Biochemist: The site on this bacterial peptide-methionine (S)-S-oxide reductase is a loop between helices, where a leucine sits among lysines and a histidine. How does a nanobody cover the greasy part while satisfying the polar groups around it?

The target: MERIGFGGGCHWCTEAVFQSIKGVVKVEQGWVSSFGDHSSYSEGVIVHFDSEIVSMEKLINIHLNTHSSKSNHRMREKYRSAIYVFDKEQEIRAKDFLIQFGQSCVTEVMAFKAFKPNEQKYLNYYQKHKLSPFSLRHIENKLSKVKDMYPKDVKG

The starting nanobody: EVQLVESGGGLVQPGGSLRLSCAASGRTSDLSSTGWFRQAPGQEREFVALITSDGSVTDYSDSAKGRFTISRDNAKNTVYLQMNSLKPEDTGVYFCAAAGSAILGKIYWGQGTQVTVSS

This is the structural model for those sequences.
Amino acid sequence: MERIGFGGGCHWCTEAVFQSIKGVVKVEQGWVSSFGDHSSYSEGVIVHFDSEIVSMEKLINIHLNTHSSKSNHRMREKYRSAIYVFDKEQEIRAKDFLIQFGQSCVTEVMAFKAFKPNEQKYLNYYQKHKLSPFSLRHIENKLSKVKDMYPKDVKG
Amino acid sequence: EVQLVESGGGLVQPGGSLRLSCAASGRTSDLSSTGWFRQAPGQEREFVALITSDGSVTDYSDSAKGRFTISRDNAKNTVYLQMNSLKPEDTGVYFCAAAGSAILGKIYWGQGTQVTVSS
């Protein structure tokens, strides 16, 4: 059982993406902080996964391909593009993977500092609100992309 | 599978009221939410309201707020849309939809019930 954090898009969307992946056992949804210039809370998730079923590198790949990882748009203050790591081994692996992913990627590896959970009524948002305009317009599109790109990795 | 049957549509004068019902049957235990959508001739289907299975969350479109109320009777597996102060703009086919709790689960749609608001 390992955990890793992600930021870069709406935490409702990110929550749903990772909840759809085989080997992901829990997704904590809220805001994540790091250190230095990244000490503010930004929308994100903490993903708990079984490394025997899905690799950390696979989860990073999914994240990079399901948010605007190559755009430094002005919403980045609200949706900081990040991989939040919990130890040095994760840091090395994540940085090595980002190098392989490409030069135009704006996603950064950041040390995890703290997590602030969202209110209970907003947790598991897509599962509870599939029929909402936000879910039908935005989350469904991301999940469709996940199913197309990662057909062997999605839950049933 | 889940089947949804809408009822309660009809012809009503402006300012009147209608109560729509959506009865669910089949494997309803996995449903997490139910909602109402409507479609006027020549228009795209638009969201009206939703309610979660435990009733803890309701949501409404701007055009429905203050006039429509969504509610549920879990013993009857039925969701209601109480529509008050109806306007000609509310005319259309009203569809019930239900979604399961599984993250990649199917969305079920009913066949629709006609609502006509005309003087």

Structural biologist: All structures and outcomes here are computed predictions, with no lab measurement behind them. Numbering runs sequentially along each chain, not by an antibody scheme. Each mutant is compared with the reference, the best design so far.

Biochemist: In the binder, S33 in CDR1 grazes target K128, K130 and L131, and I107 in CDR3 rests on L131. Is S33Q with I107L an upgrade?

Structural biologist: Yes, a predicted upgrade, and it becomes the reference. Q33 hydrogen-bonds to the target backbone at Q127, K130 and L131, while L107 keeps the L131 contact. The longer amide plausibly reaches groups that serine cannot, though neither edit is isolated.

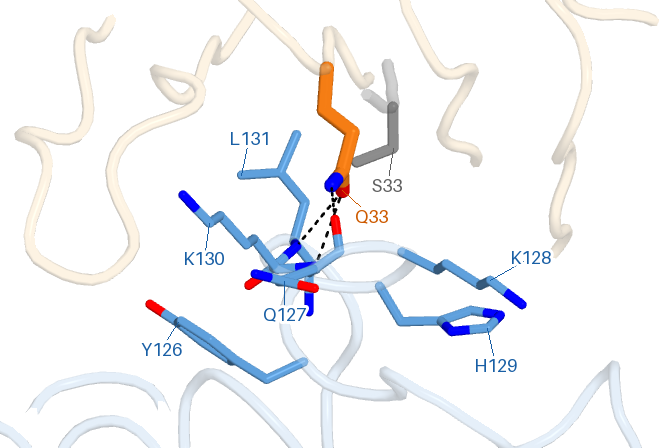
S33Q beside target Y126 to L131, with the old side chain gray, the new one orange and target residues blue. Only one of the repeated predictions is pictured each time, with dashes for its possible hydrogen bonds; some don't hold up in repeat predictions, and the text doesn't count them.

Biochemist: Q33 makes those bonds, and L104 in CDR3 lies against target S20, L143 and V154. Might Q33W with L104N be expected to bind more poorly?

Structural biologist: Yes, far poorer binding is expected, and the nanobody cannot be placed reliably. Tryptophan may crowd the loop, and asparagine may suit the greasy patch badly. Either could be responsible.

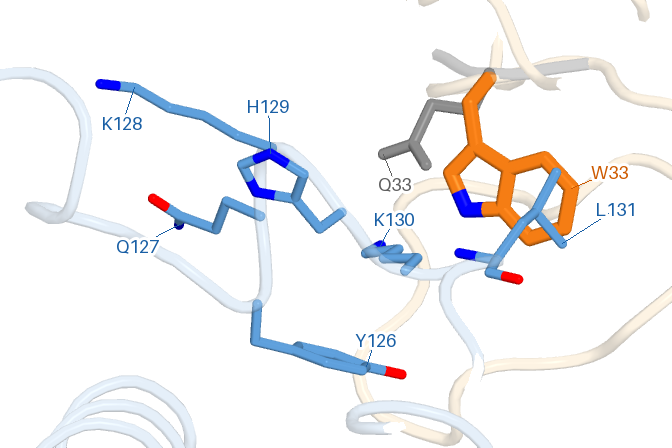
Q33W laid onto the earlier pose, beside target Y126 to L131.

Biochemist: T52 in CDR2 brushes target K128, and A97 in CDR3 brushes L131. Is T52R with A97T neutral for binding?

Structural biologist: No, it's predicted to be detrimental. Both new residues sit closer against those partners, but binder Q33 loses target H129, and binder L50 loses S132. The added bulk may unsettle neighbouring contacts.

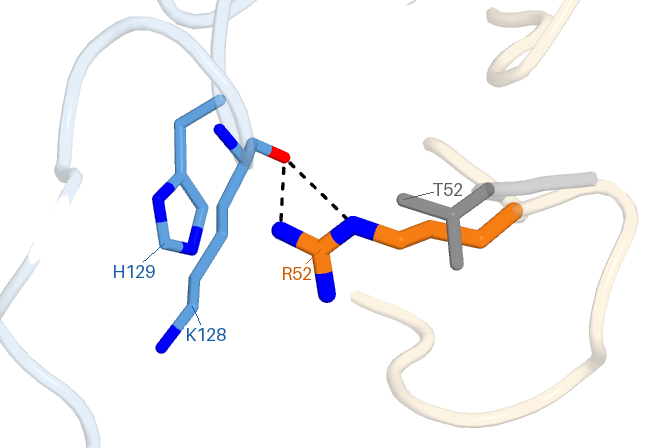
T52R beside target K128 and H129.

Biochemist: A99 in CDR3 contacts target K130. Is it true that A99K would leave binding unaffected?

Structural biologist: No, predicted binding rises, and this mutant becomes the reference. K99 lies along target K130 and L131 and forms a salt bridge with E140. Lysine's long stem and charged tip seem to suit this mixed surface, despite some contacts lost elsewhere.

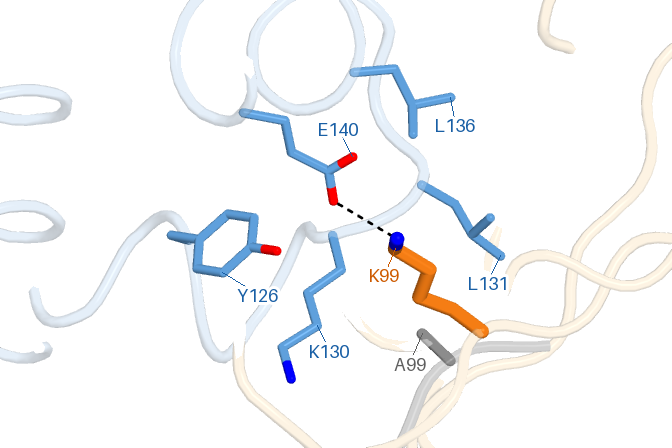
A99K among target K130, L131, L136 and E140.

Biochemist: D59 in CDR2 hydrogen-bonds to target H129, and binder A97 just reaches L131. Would D59Q with A97W hurt the binder's grip?

Structural biologist: Yes, modelled binding weakens greatly, with no dependable placement. Tryptophan may be too large beside L131, but this pair alone cannot assign blame.

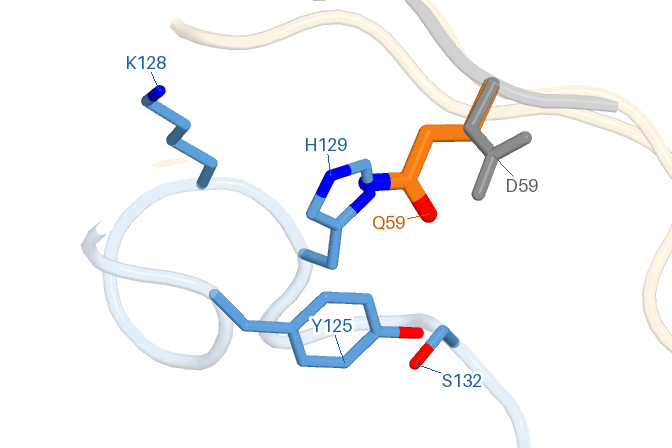
D59Q laid onto the earlier pose, near target Y125, K128, H129 and S132.

Biochemist: Binder K99 pairs with target E140. Good or bad for binding: K99Q?

Structural biologist: Bad, by prediction. Q99 still lies along K130 and L131, but offers E140 a hydrogen bond in place of the salt bridge. That suggests the charge matters as well as the reach.

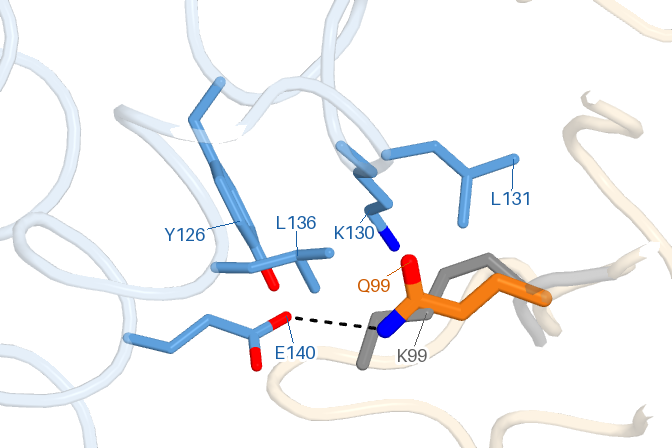
K99Q among target K130, L131, L136 and E140.

Biochemist: Binder Q33 now bonds to the target backbone at Q127, K128, K130 and L131. Is Q33L an upgrade?

Structural biologist: No, a large predicted downgrade, leaving no trustworthy pose. Leucine is roughly glutamine's size, but its side chain cannot hydrogen-bond, so the amide probably anchors this loop.

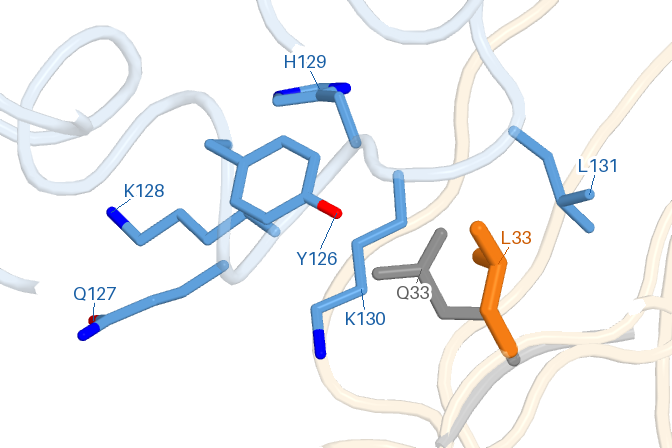
Q33L laid onto the earlier pose, beside target Y126 to L131.

Biochemist: T34 in CDR1 only skims target L131. Might T34E be expected to bind more poorly?

Structural biologist: No, predicted binding is similar, so the reference stands. E34 is just as marginal to L131, probably leaving its charge clear of the interface.

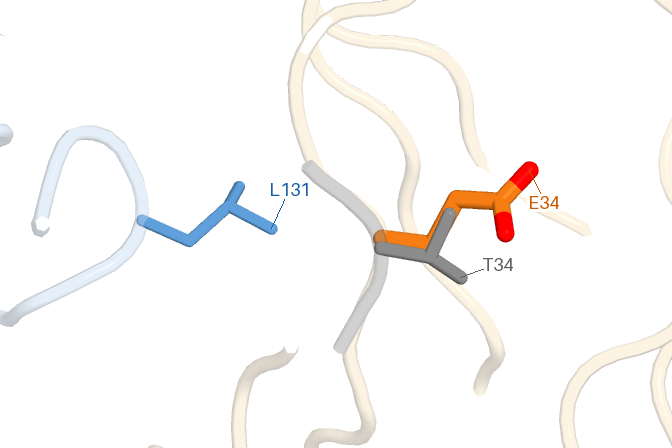
T34E near target L131.

Biochemist: Binder D59 bonds to target H129, and the backbone of S101 in CDR3 bonds to K130. Is D59Q with S101Y neutral?

Structural biologist: Yes, neutral in the prediction. Q59 keeps the H129 bond, and Y101 keeps the backbone bond. The charge at 59 looks dispensable, which points toward A97W as the trouble in the earlier pair.

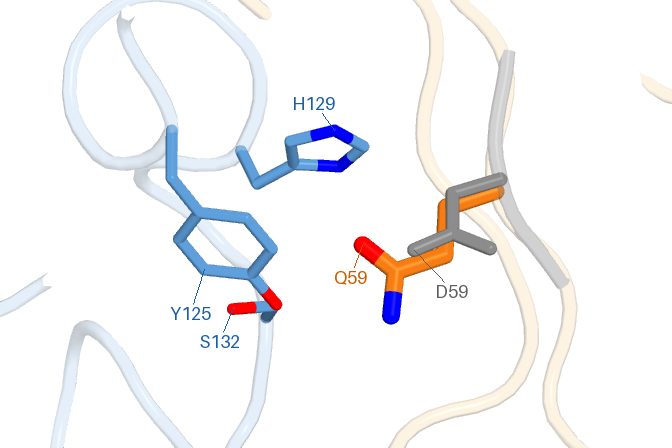
D59Q near target Y125, H129 and S132.

Biochemist: V57 in CDR2 leans on target K128. Is it true that V57Q would leave binding unaffected?

Structural biologist: No, binding is expected to drop. Q57 still leans on K128, so the contacts don't explain the loss.

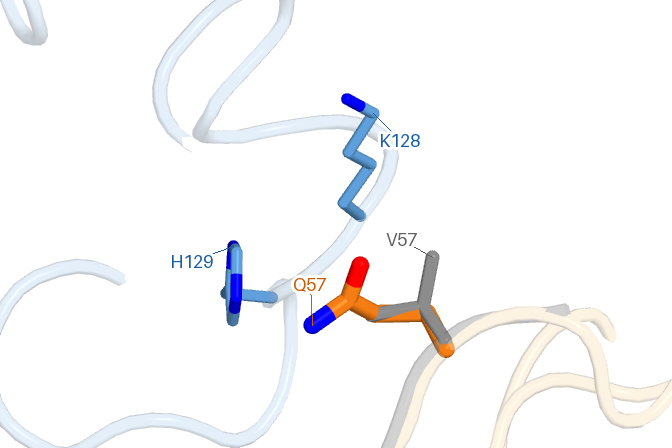
V57Q beside target K128 and H129.

Biochemist: Binder L107 now has only a light contact with target L131. Would L107R hurt the grip?

Structural biologist: Yes, it weakens computed binding. R107 grazes target L131 and L136, and a charge beside two leucines may give up water without gaining a partner.

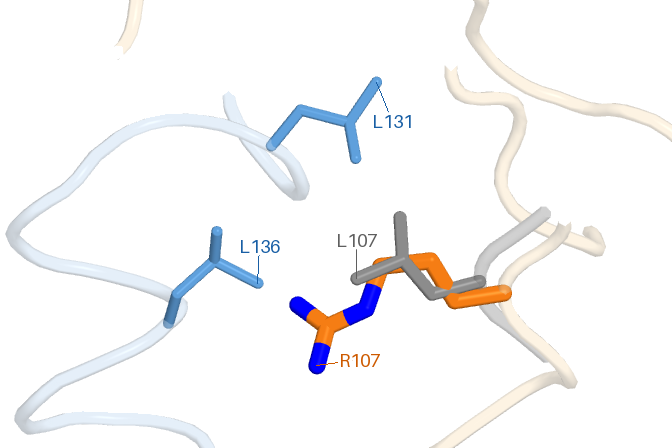
L107R near target L131 and L136.

Biochemist: L50 in CDR2 nestles against target H129, L131 and S132. Good or bad for binding: L50V?

Structural biologist: Very bad, as modelled. V50 retains only L131, and the binder's framework residue F47 loses its own L131 contact. Valine is apparently too short to span this stretch of loop.

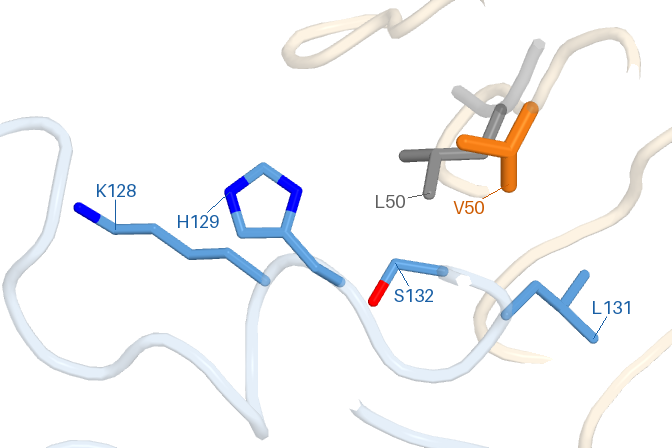
L50V beside target K128, H129, L131 and S132.

Biochemist: G35 in CDR1 scarcely meets target L131, and binder D59 bonds to H129. Is G35I with D59L an upgrade?

Structural biologist: No, a steep predicted downgrade, with no reliable complex. Isoleucine may not fit where glycine sits, and leucine cannot keep the side-chain bond to H129. Their shares are unknown.

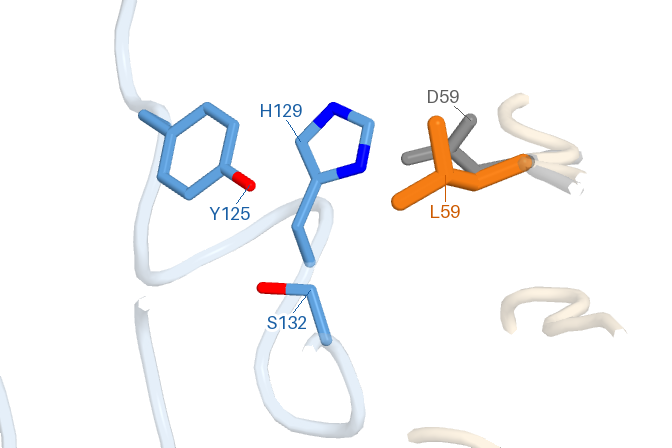
D59L laid onto the earlier pose, near target Y125, H129 and S132.

Biochemist: Back to binder T34, at the fringe of target L131. Might T34Y be expected to bind more poorly?

Structural biologist: No, similar binding is expected. Even tyrosine hardly reaches L131. With glutamate also tolerated, this side chain probably points away from the target.

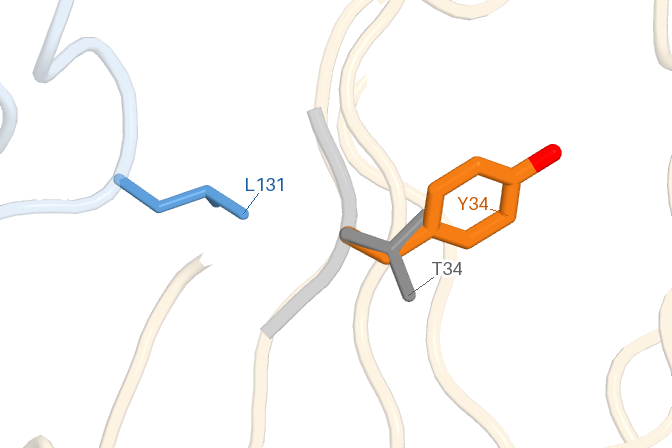
T34Y near target L131.

Biochemist: In CDR3, the S101 backbone bonds to target K130, and I103 touches S20. Is S101T with I103F neutral?

Structural biologist: Yes, computed binding is about the same. F103 adds target L143, K147, V154 and G156, while T101 loses the backbone bond. A gain may cancel a loss, or neither may matter much.

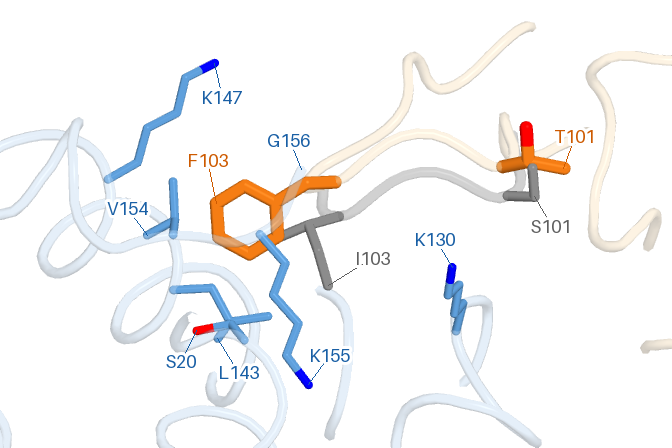
I103F and S101T with target S20, K130, L143, K147 and V154 to G156.

Biochemist: Binder L50 spans target H129, L131 and S132, while G100 in CDR3 brushes K130. Is it true that L50D with G100S would leave binding unaffected?

Structural biologist: No, predicted binding drops. S100 still brushes K130, but D50 keeps only L131, and binder Q33 loses its bonds to the K130 and L131 backbone. Lost coverage at 50 is a likely cause, though the contacts don't explain why valine fares worse.

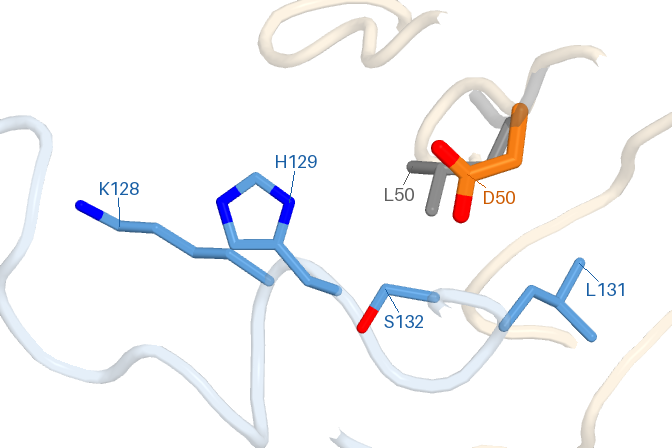
L50D beside target K128, H129, L131 and S132.

Biochemist: Binder L104 now sits against E140, L143 and S144 on a target helix. Would L104P hurt the grip?

Structural biologist: Yes, predicted binding weakens sharply. The pose shifts, and P104 only skims those residues and target Y126. Proline reaches less far and may also bend CDR3 out of shape.

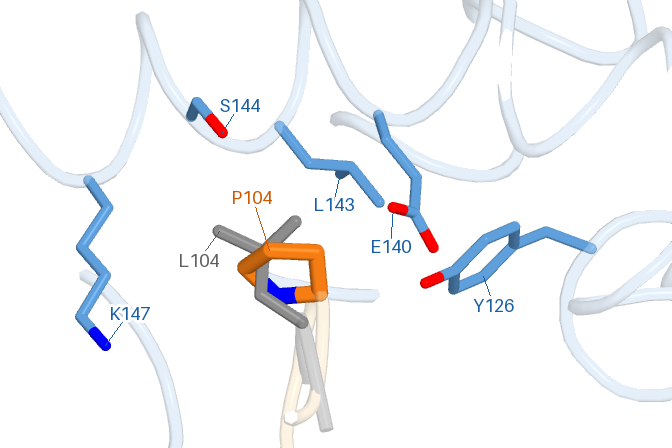
L104P near target Y126, E140, L143, S144 and K147.

Biochemist: Binder G35 and T52 make glancing contacts with target L131 and K128, respectively. Good or bad for binding: G35E with T52I?

Structural biologist: Very bad in the prediction, which finds no convincing placement. Both mutants that enlarge G35 fare badly, suggesting little room there, but each carries a second edit.

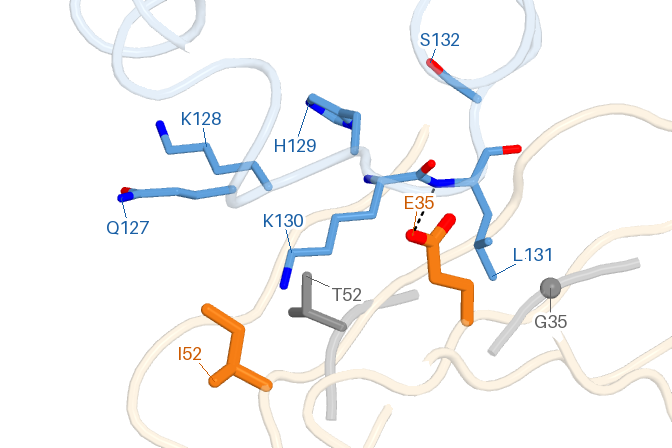
G35E and T52I laid onto the earlier pose, beside target Q127 to S132.

Biochemist: Which design comes out best overall?

Structural biologist: The one carrying S33Q, A99K and I107L. It is predicted to bind far better than the start, with a confidently modelled interface.

Its sequence: EVQLVESGGGLVQPGGSLRLSCAASGRTSDLSQTGWFRQAPGQEREFVALITSDGSVTDYSDSAKGRFTISRDNAKNTVYLQMNSLKPEDTGVYFCAAKGSAILGKLYWGQGTQVTVSS

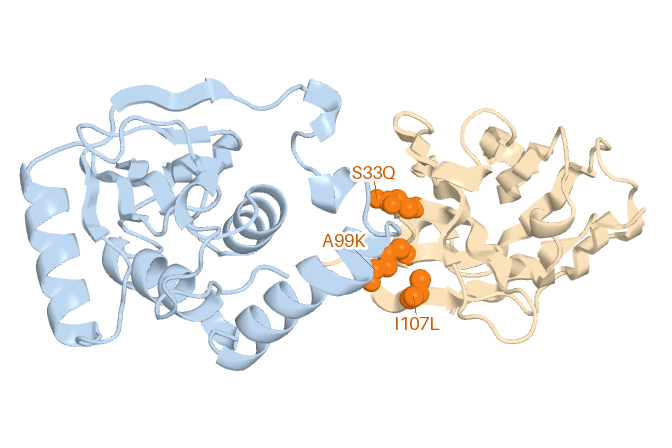
The final complex, with the target pale blue, the binder pale orange and side chains that differ from the start as orange spheres.

Biochemist: So what does this target want from a binder?

Structural biologist: The predictions favor hydrophobic cover for the target's loop, combined with well-placed polar partners. In the binder, that means glutamine at 33 to bond with the loop backbone, a long positive side chain at 99 for target E140, leucine at 50 across the loop and leucine at 104 against the helix. Framework F37 and F47 also surround target L131, though no edit tests them. Valine is preferred to glutamine at 57, and 59 appears to accept either an acid or an amide as the partner for target H129.

They disfavor leucine at 33, shorter side chains at 50, proline at 104 and arginine at 107. Bulk at 35 or 97 also looks risky, on the weaker evidence of paired edits. Positions 34, 101 and 103 tolerate the replacements tried, without a predicted gain.